Researcher: An arginine on a strand of the target, a SPOR domain-containing protein from Burkholderiales, meets both an aromatic ring and an acidic side chain of our 75-residue minibinder.

The target sequence is: MPDASGPRTCWQANGFTEAQAELLRAELALLGLPASRWQLNEVRSAGRWIVYMGRYDNEAQLERKKVELREIGVSFRDVSSNGLAPGLALGTYSNEAAAQQAREEVERRGVRTAKVAQERAESVSFTLRLPGITSAQRAAIDNLGDAMAGKSLRACN

The starting binder is: DDLDELYALELLAEMQEYGEEFKASGDEDAMQAFLYYFVQFIQHIEKVKDFDKKSELNNMAFEILDDFLEALENQ

In silico complex, binder last:
């Protein structure tokens, strides 16, 4: 067990996947760090739904479609998502129902080829919080290798 | 209506503020505040009736979210 004597300070690291968090829990337990000295807090982010036009592998076709959208006053952005690029998003929404309503509205405005697509799924990540660890304990956690997933501890605010 | 649009803009401003704080510090409290205001925004935006304004506000929210998610990955 790393030396528990000395001043205690607060540290954190963000952005662990669920699999990474599972490994990290096991490694922290093996270090012998009391459960009261660490937290892995879930952070959920909503998925992303778009009104989508594509895929346009012909650059001239993509540019013609952009000109058409500007002429009728429909806003758009390029899509960078691997499965949907090259393509256009005519609106971005937190749920499928809102995207479907938007698709129906752009259809009324003359866009008949748009579809609802999920640009990003709902996701979960985890934050490690270490509210009171010694410098020896911090060093031991920094040295967990793959369990830290390439992340570094930062001081809490 | 106009009040609903103004409140949506206020929520976006709160998201922006806490997103910048998180980008600068990596602080979990800033992250939780950001996520709180994002949830408030996606719940509130359903009250905005004007299609073009709703679309604009949603696009702004997801741009702010993208900046936040990039900061999260770089922590």
């Amino acid at each position: 067990m790393p030396d528990a004597s000395g001043p205690r300070t607060c540290w954190q690291a963000n952005g662990f996947t669920e699999a990474q968090a599972e490994l990290l829990r096991a490694e922290l337990a093996l270090l012998g760090l009391p459960a009261s000295r660490w937290q892995l807090n879930e952070v959920r982010s909503a998925g992303r739904w778009i009104v989508y036009m594509g895929r346009y592998d012909n650059e001239a076709q993509l540019e013609r479609k952009k000109v058409e959208l500007r002429e009728i006053g429909v806003s758009f952005r390029d899509v960078s998502s691997n499965g949907l690029a090259p393509g256009l998003a005519l609106g971005t929404y937190s749920n499928e129902a809102a995207a479907q309503q938007a698709r129906e509205e752009v259809e009324r405005r003359g866009v008949r080829t748009a579809k609802v697509a999920q640009e990003r799924a709902e996701s979960v990540s985890f934050t490690l919080r270490l509210p009171g660890i010694t410098s020896a304990q911090r060093a031991a956690i920094d040295n967990l290798g793959d369990a830290m997933a390439g992340k570094s501890l930062r001081a809490c605010n | 209506d106009d009040l609903d649009e103004l409140y949506a803009l206020e929520l976006l401003a709160e998201m922006q503020e806490y997103g910048e704080e998180f980008k600068a510090s990596g602080d979990e409290d800033a992250m939780q505040a950001f996520l709180y205001y994002f949830v408030q925004f996606i719940q509130h935006i359903e009250k905005v009736k004007d299609f073009d304004k709703k679309s604009e506000l949603n696009n702004m929210a997801f741009e702010i979210l993208d900046d936040f998610l990039e900061a999260l990955e770089n922590q």

How do they fit together?

Modeller: The structures and binding effects here are all computed predictions, with nothing measured in an assay. That arginine is target R48, and it meets F62 and D66 on the binder's third helix. The same helix reaches a target helix through F51 and D52, and target N14 and G15 through L72. Binder residues 25 to 28, around the turn between the first two helices, lie near target Q12, R129 and R154. Each candidate is compared with its parent, the best design so far.

Researcher: What does G26Q/F62Q do?

Modeller: Predicted affinity is far lower. In the parent, binder G26 hydrogen-bonds through its backbone to target Q12 and N14, while F62 rests against target R48, T92, Y93 and S94. The candidate has no reliable placement on the target, so its contacts are unknown, and this pair alone cannot tell us which mutation is responsible.

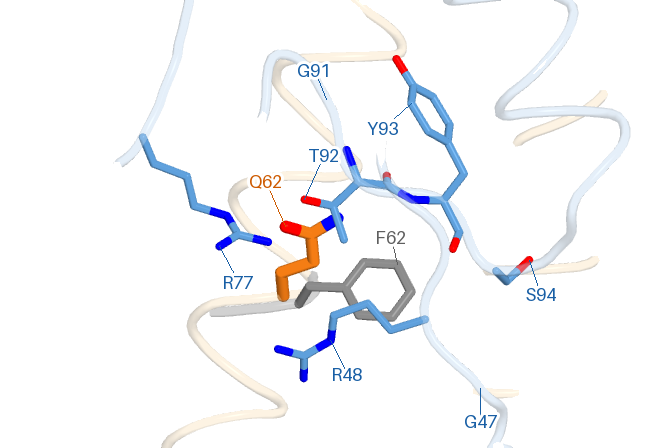
F62Q is overlaid on the parent's pose near target R48, T92, Y93 and S94, with the old side chain gray, the new one orange and target residues blue. Only one of the repeated predictions is pictured each time, with dashes for its possible hydrogen bonds; the text goes by what most predictions agree on, which may be fewer bonds.

Researcher: And S25G, at the end of the first helix?

Modeller: It scores far below the parent. Binder S25 makes a backbone hydrogen bond to target R154, and with glycine no dependable complex emerges. Glycine keeps those backbone atoms, so the cost may come from added flexibility at the helix end.

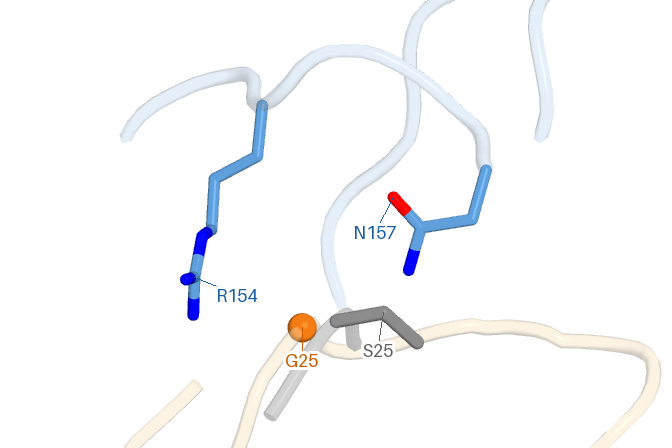
S25G is shown with target R154 and N157.

Researcher: What about F62Q by itself?

Modeller: It is predicted to bind far worse, so this mutation needs no help from G26Q to do damage. The phenylalanine ring covers target R48 and the stretch from T92 to S94, whereas the glutamine candidate's position is uncertain. I infer that this patch favors a broad, flat ring, which a flexible amide cannot imitate.

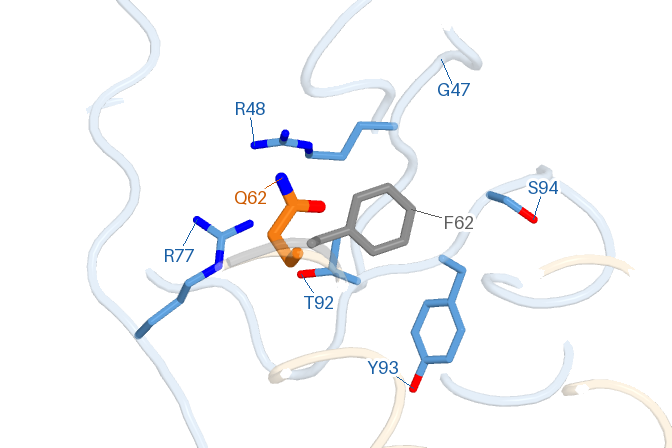
F62Q is overlaid on the parent's pose beside target R48, T92, Y93 and S94.

Researcher: Further along the third helix, how does L65F/D66G fare?

Modeller: Predicted affinity decreases sharply. Binder L65 only grazes target R48, while D66 forms a salt bridge with it. The candidate cannot be placed with confidence. Glycine removes that charge pairing and tends to loosen helices, and phenylalanine adds bulk next door, but their effects are not separated.

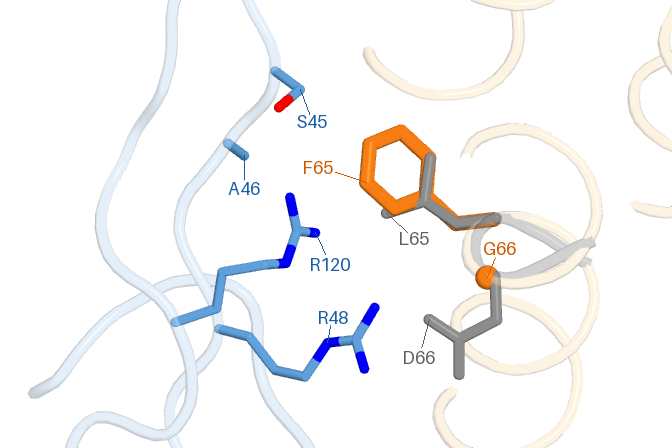
L65F/D66G is overlaid on the parent's pose near target S45, A46, R48 and R120.

Researcher: What happens with D52W?

Modeller: It comes out far behind in the prediction. Binder D52, early in the third helix, pairs its negative charge with target R109. Tryptophan is large and neutral, and the candidate has no well-defined binding position. Losing the salt bridge is a plausible cause, although the added bulk could matter too.

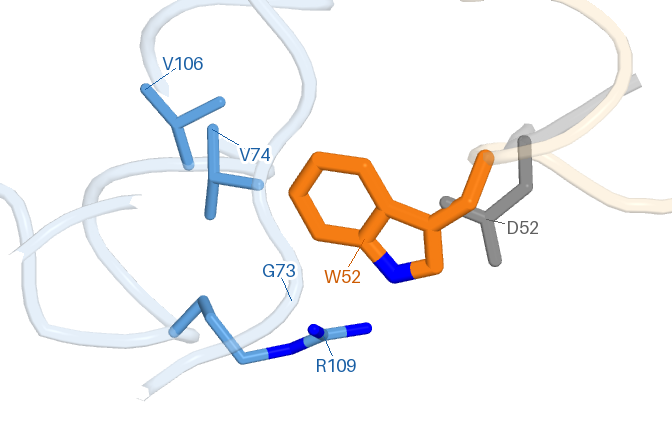
D52W appears with target G73, V74, V106 and R109.

Researcher: And N58L, in the same helix?

Modeller: That scores far below the parent as well. Binder N58 lies against target Y93, and no trustworthy arrangement is found with leucine. The side chains are similar in size, so the polar amide may matter, but the packing contact alone does not explain such a large loss.

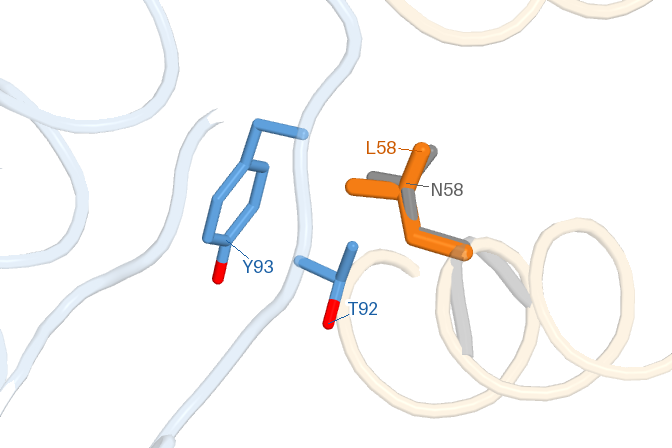
N58L is overlaid on the parent's pose next to target T92 and Y93.

Researcher: In the second helix, what does D29F do?

Modeller: Predicted affinity is much lower. Binder D29 only brushes target R129, and the phenylalanine candidate's placement is unresolved. Aspartate might offer longer-range attraction to that arginine, or stabilize the beginning of its own helix, as acidic residues often do. Both are inferences.

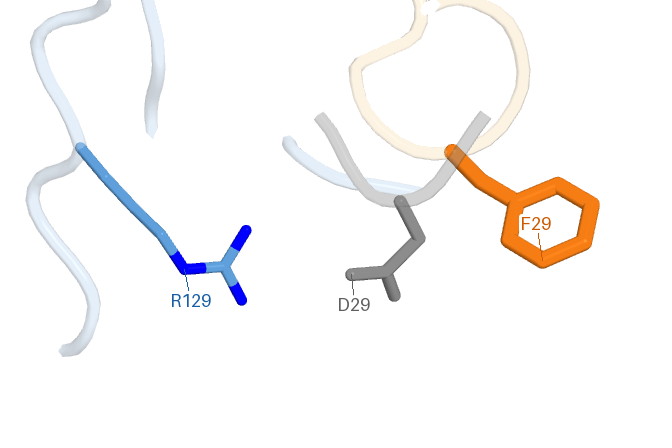
D29F is shown beside target R129.

Researcher: How about E46T, toward the other end of that helix?

Modeller: The candidate is predicted to bind much worse. Binder E46 has only marginal contact with target N95 and A98, and the threonine version gives no reliable complex to inspect. Threonine is shorter, uncharged and branched close to the backbone, so it may cost both reach and helix stability.

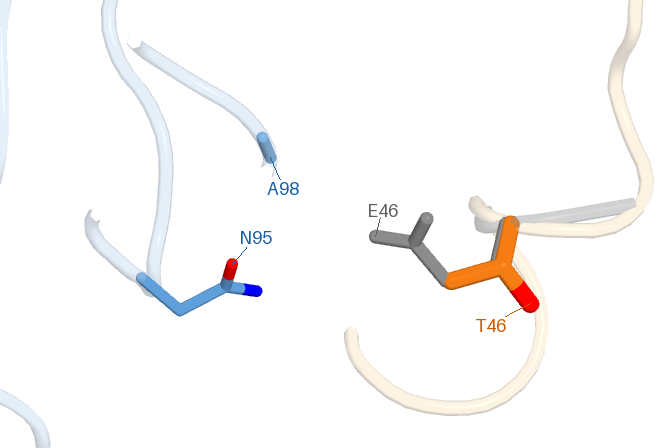
E46T is overlaid on the parent's pose near target N95 and A98.

Researcher: What is the prediction for E28K/D29Y?

Modeller: It comes out far behind. Binder E28 has a backbone hydrogen bond to target Q12, a hydrogen bond to N41, packing against T127 and a salt bridge with R129, which binder D29 also skims. The new contacts cannot be assigned. Lysine could repel the arginine, and tyrosine puts another aromatic ring where D29F did, so either mutation could be responsible.

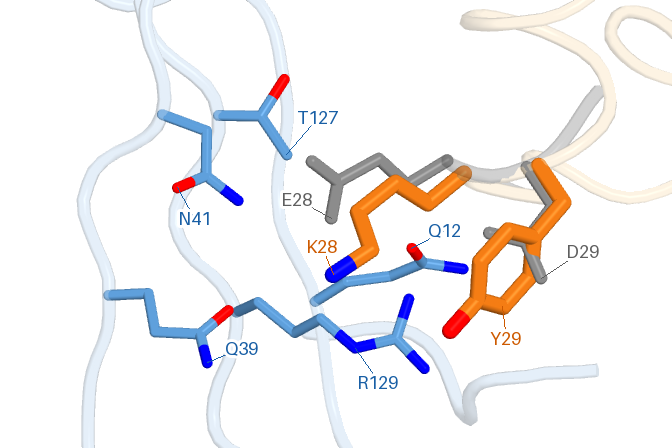
E28K/D29Y is overlaid on the parent's pose with target Q12, N41, T127 and R129.

Researcher: And D27H/F51W?

Modeller: Predicted affinity decreases greatly, with no convincing bound arrangement. Binder D27, in the loop, touches target N157 and hydrogen-bonds to its backbone. Binder F51 sits against A102, E105, V106 and R109 on the target helix. Tryptophan may be too large there, or histidine may disturb the loop, and the pair leaves that open.

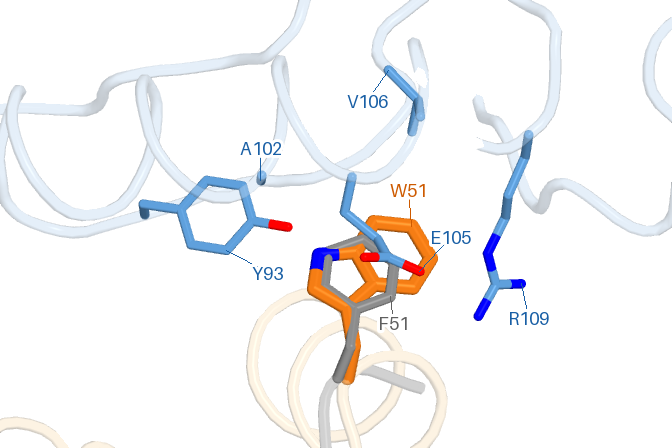
F51W is shown among target Y93, A102, E105, V106 and R109.

Researcher: Back in the first helix, what about A24Y?

Modeller: It scores below the parent, which is still the starting design. Alanine and tyrosine both merely graze target R154, so the ring adds no substantial contact. Elsewhere, binder N59 gains a hydrogen bond to target T92. These contacts do not explain the decline.

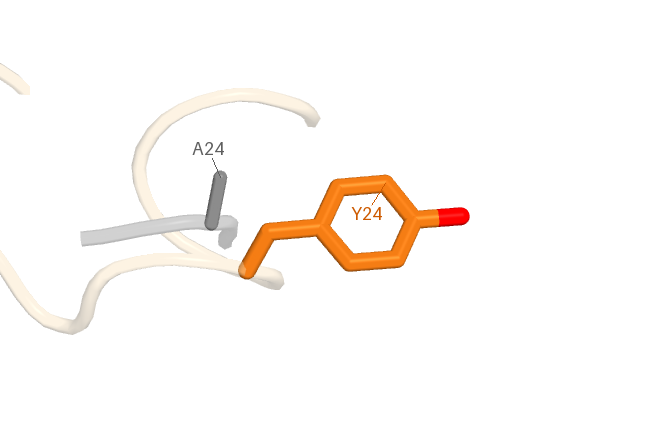
A24Y is shown with no target residue near enough to draw.

Researcher: What does L72Y do, near the binder's C-terminus?

Modeller: Predicted affinity is higher, and this candidate becomes the parent. Leucine lies against target N14 and G15. Tyrosine keeps that packing, extends it to target V43, and adds a backbone hydrogen bond with N14 and hydrogen bonds to S125, T127 and the backbone of G15. A ring tipped with a hydroxyl seems well suited to these partly polar strands. The gain comes despite binder Q75 losing its hydrogen bond to target R154.

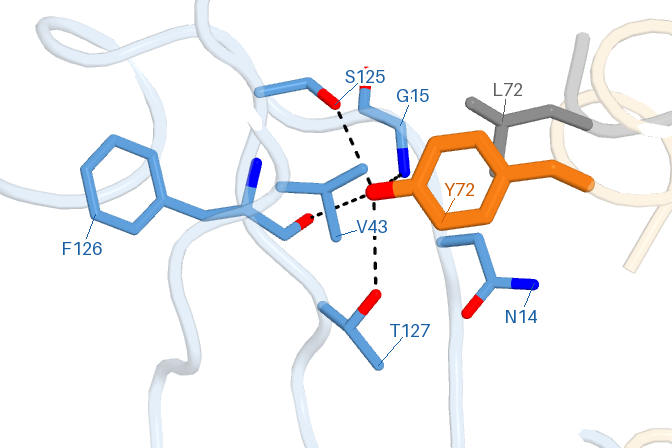
L72Y is shown with target N14, G15, V43, S125 and T127.

Researcher: On that parent, how does N59E fare?

Modeller: It is predicted to bind better and is carried forward with L72Y. Binder N59, in the third helix, hardly reaches target G91 and T92. The longer, charged glutamate forms a salt bridge with target R77 and a hydrogen bond to T92, and lies against both, which probably explains the gain.

The interface also shifts. Binder F38 now meets target A46, and binder E46 hydrogen-bonds to target S94 and N95. Meanwhile, binder F51 loses its packing with target V106 and R109, as does binder F62 with target Y93.

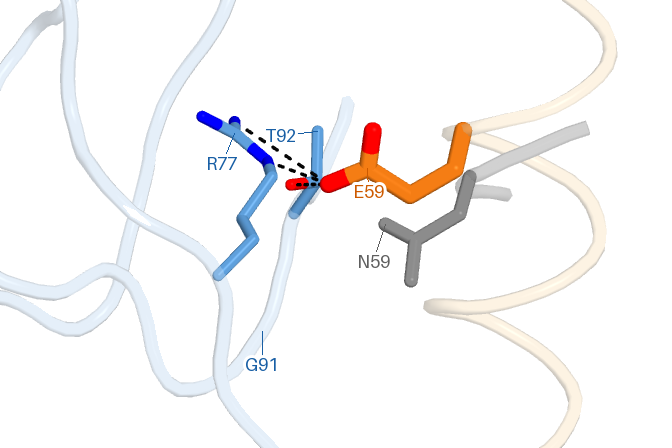
N59E appears beside target R77, G91 and T92.

Researcher: What about F62L?

Modeller: It scores far below the parent. Binder F62 at this stage covers target A46, G47, R48 and T92, and with leucine the binder has no assured position. Since both glutamine and leucine fare badly, hydrophobicity alone appears insufficient, and the ring's size and shape probably matter.

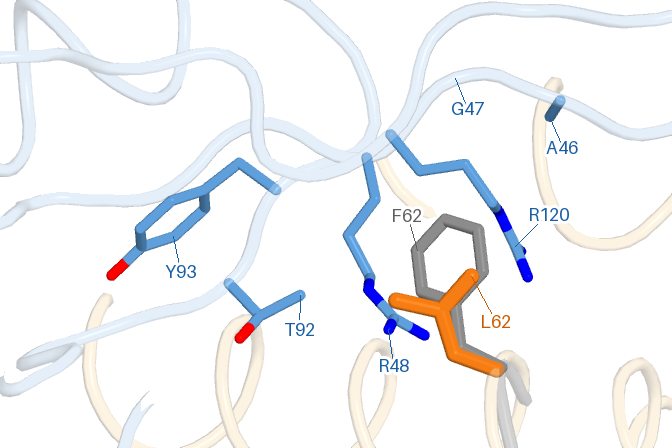
F62L is overlaid on the parent's pose near target A46, G47, R48 and T92.

Researcher: And Y72L, restoring the original residue?

Modeller: Predicted affinity decreases, so tyrosine stays. Leucine still touches target N14 and V43, but gives up the packing against G15 and the hydrogen bonds with N14, T127 and the backbones of G15 and F126. This suggests that tyrosine's reach and polar contacts remain useful with N59E present.

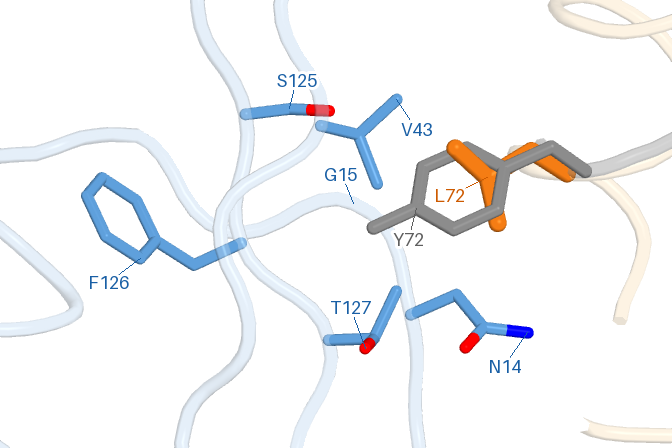
Y72L is shown with target N14, G15, V43, F126 and T127.

Researcher: Next door, what does E73S do?

Modeller: It scores about level with the parent and is not kept. Neither glutamate nor serine at binder position 73 holds a lasting contact with the target, which fits the lack of change.

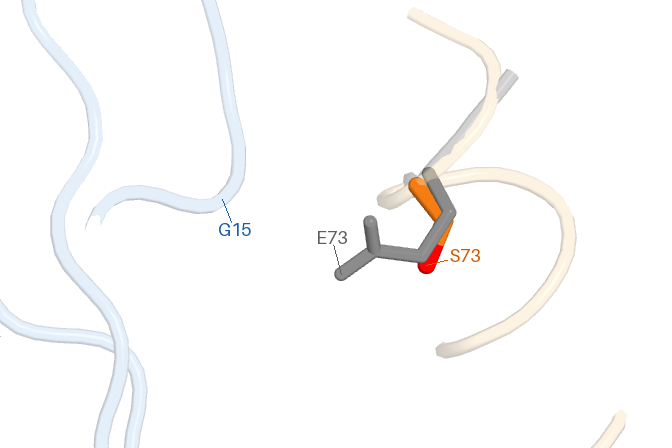
E73S is shown near target G15.

Researcher: How does G26A fare in the loop?

Modeller: Predicted affinity is essentially unchanged, and the parent keeps glycine. By now, binder G26 only skims target Q12 and N157, and alanine similarly skims Q12 and R154. Binder E28 loses its hydrogen bond to target N41 without an evident cost. The loop seems to have room for a methyl group in this parent.

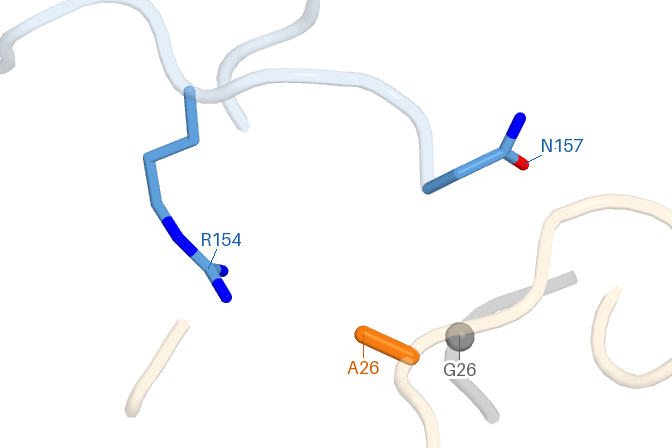
G26A appears with target R154 and N157.

Researcher: What happens with L65E/E73Y?

Modeller: It comes out ahead in the prediction and becomes the parent. Binder L65 rests on target S45, whereas glutamate forms salt bridges with target R48 and R120 and hydrogen-bonds to the backbone of A46. At binder position 73, previously without a stable contact, tyrosine lies against target G15 and S125.

Binder F62 also gains a backbone hydrogen bond to target R48 while losing its packing with G47, and binder Y72 regains a hydrogen bond to target S125. An acid beside arginines and a ring over an exposed glycine both make chemical sense, but neither mutation is isolated, so the credit belongs to the pair.

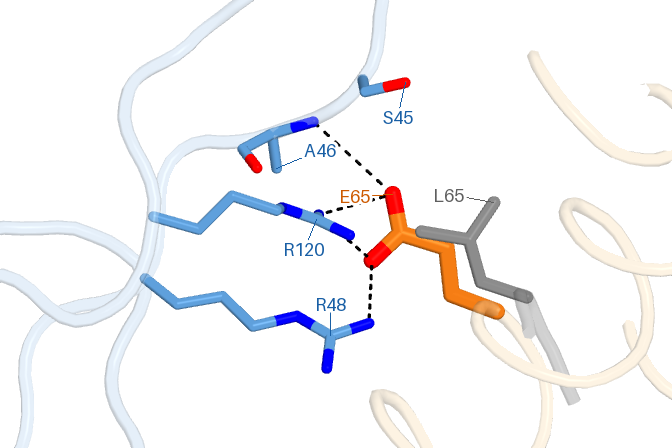
L65E is shown with target S45, A46, R48 and R120.

Researcher: And E28F/Y36K, in the second helix?

Modeller: It is predicted to bind about as well as the parent, and neither mutation is kept. Here binder E28 hydrogen-bonds to target N41 and touches R129 without the earlier salt bridge. Phenylalanine lies against both, perhaps replacing the hydrogen bond with packing. Binder position 36 has no persistent target contact with either side chain. An acid at position 28 therefore looks dispensable in this setting.

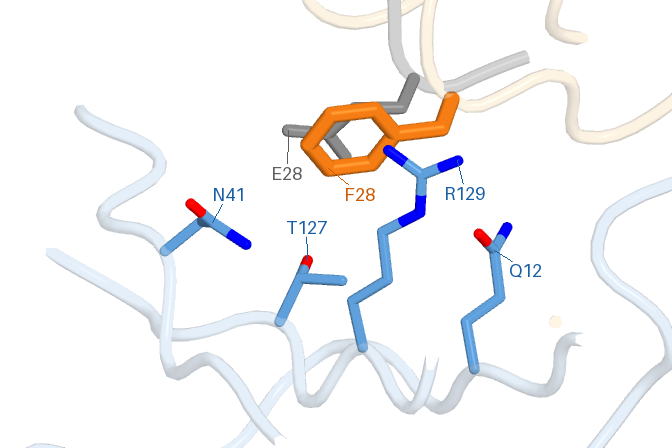
E28F is shown among target Q12, N41, T127 and R129.

Researcher: Which design is best overall?

Modeller: The one carrying N59E/L65E/L72Y/E73Y, all in the third helix. Its predicted affinity is far higher than the starting design's, and its interface is modelled with confidence.

Its sequence is: DDLDELYALELLAEMQEYGEEFKASGDEDAMQAFLYYFVQFIQHIEKVKDFDKKSELNEMAFEIEDDFLEAYYNQ

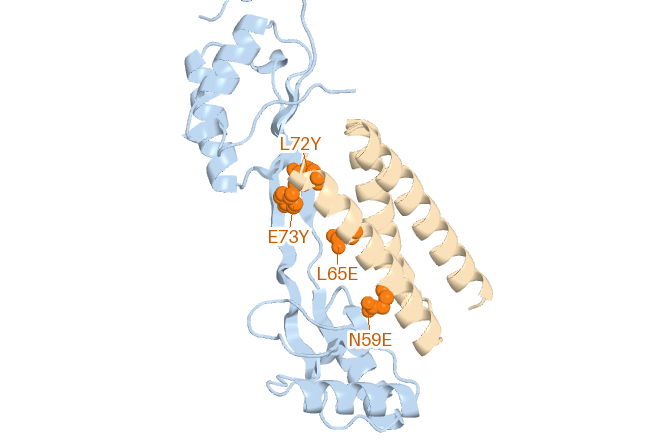
The whole final complex shows the target in pale blue and the binder in pale orange, with the N59E/L65E/L72Y/E73Y side chains as orange spheres.

Researcher: So what does this target want from a binder?

Modeller: The predictions favor a helix that presents acids to the target's arginines and aromatic rings to the surfaces around them. Binder D52 pairs with target R109, E59 with R77, E65 with R48 and R120, and D66 with R48. Phenylalanine is favored at binder position 62, over target R48 and T92 to S94, and tyrosine at 72, where it combines packing with hydrogen bonds around target N14, G15, S125 and T127. Binder F51 covers the target helix, and Y73 adds contact with target G15 and S125. Single mutations support the choices at 52, 59, 62 and 72, while those at 51, 65, 66 and 73 rest on paired mutations.

The predictions disfavor swapping the ring at binder position 62 for leucine or glutamine, placing glycine at 25, or introducing the bulky aromatics tried at 24, 29 and 52. They also favor keeping binder E46 and N58, whose modest starting contacts understate the cost of replacing them. Positions 26, 28 and 36 show some latitude in the later parents, but a residue that hardly touches this target is not necessarily free to change.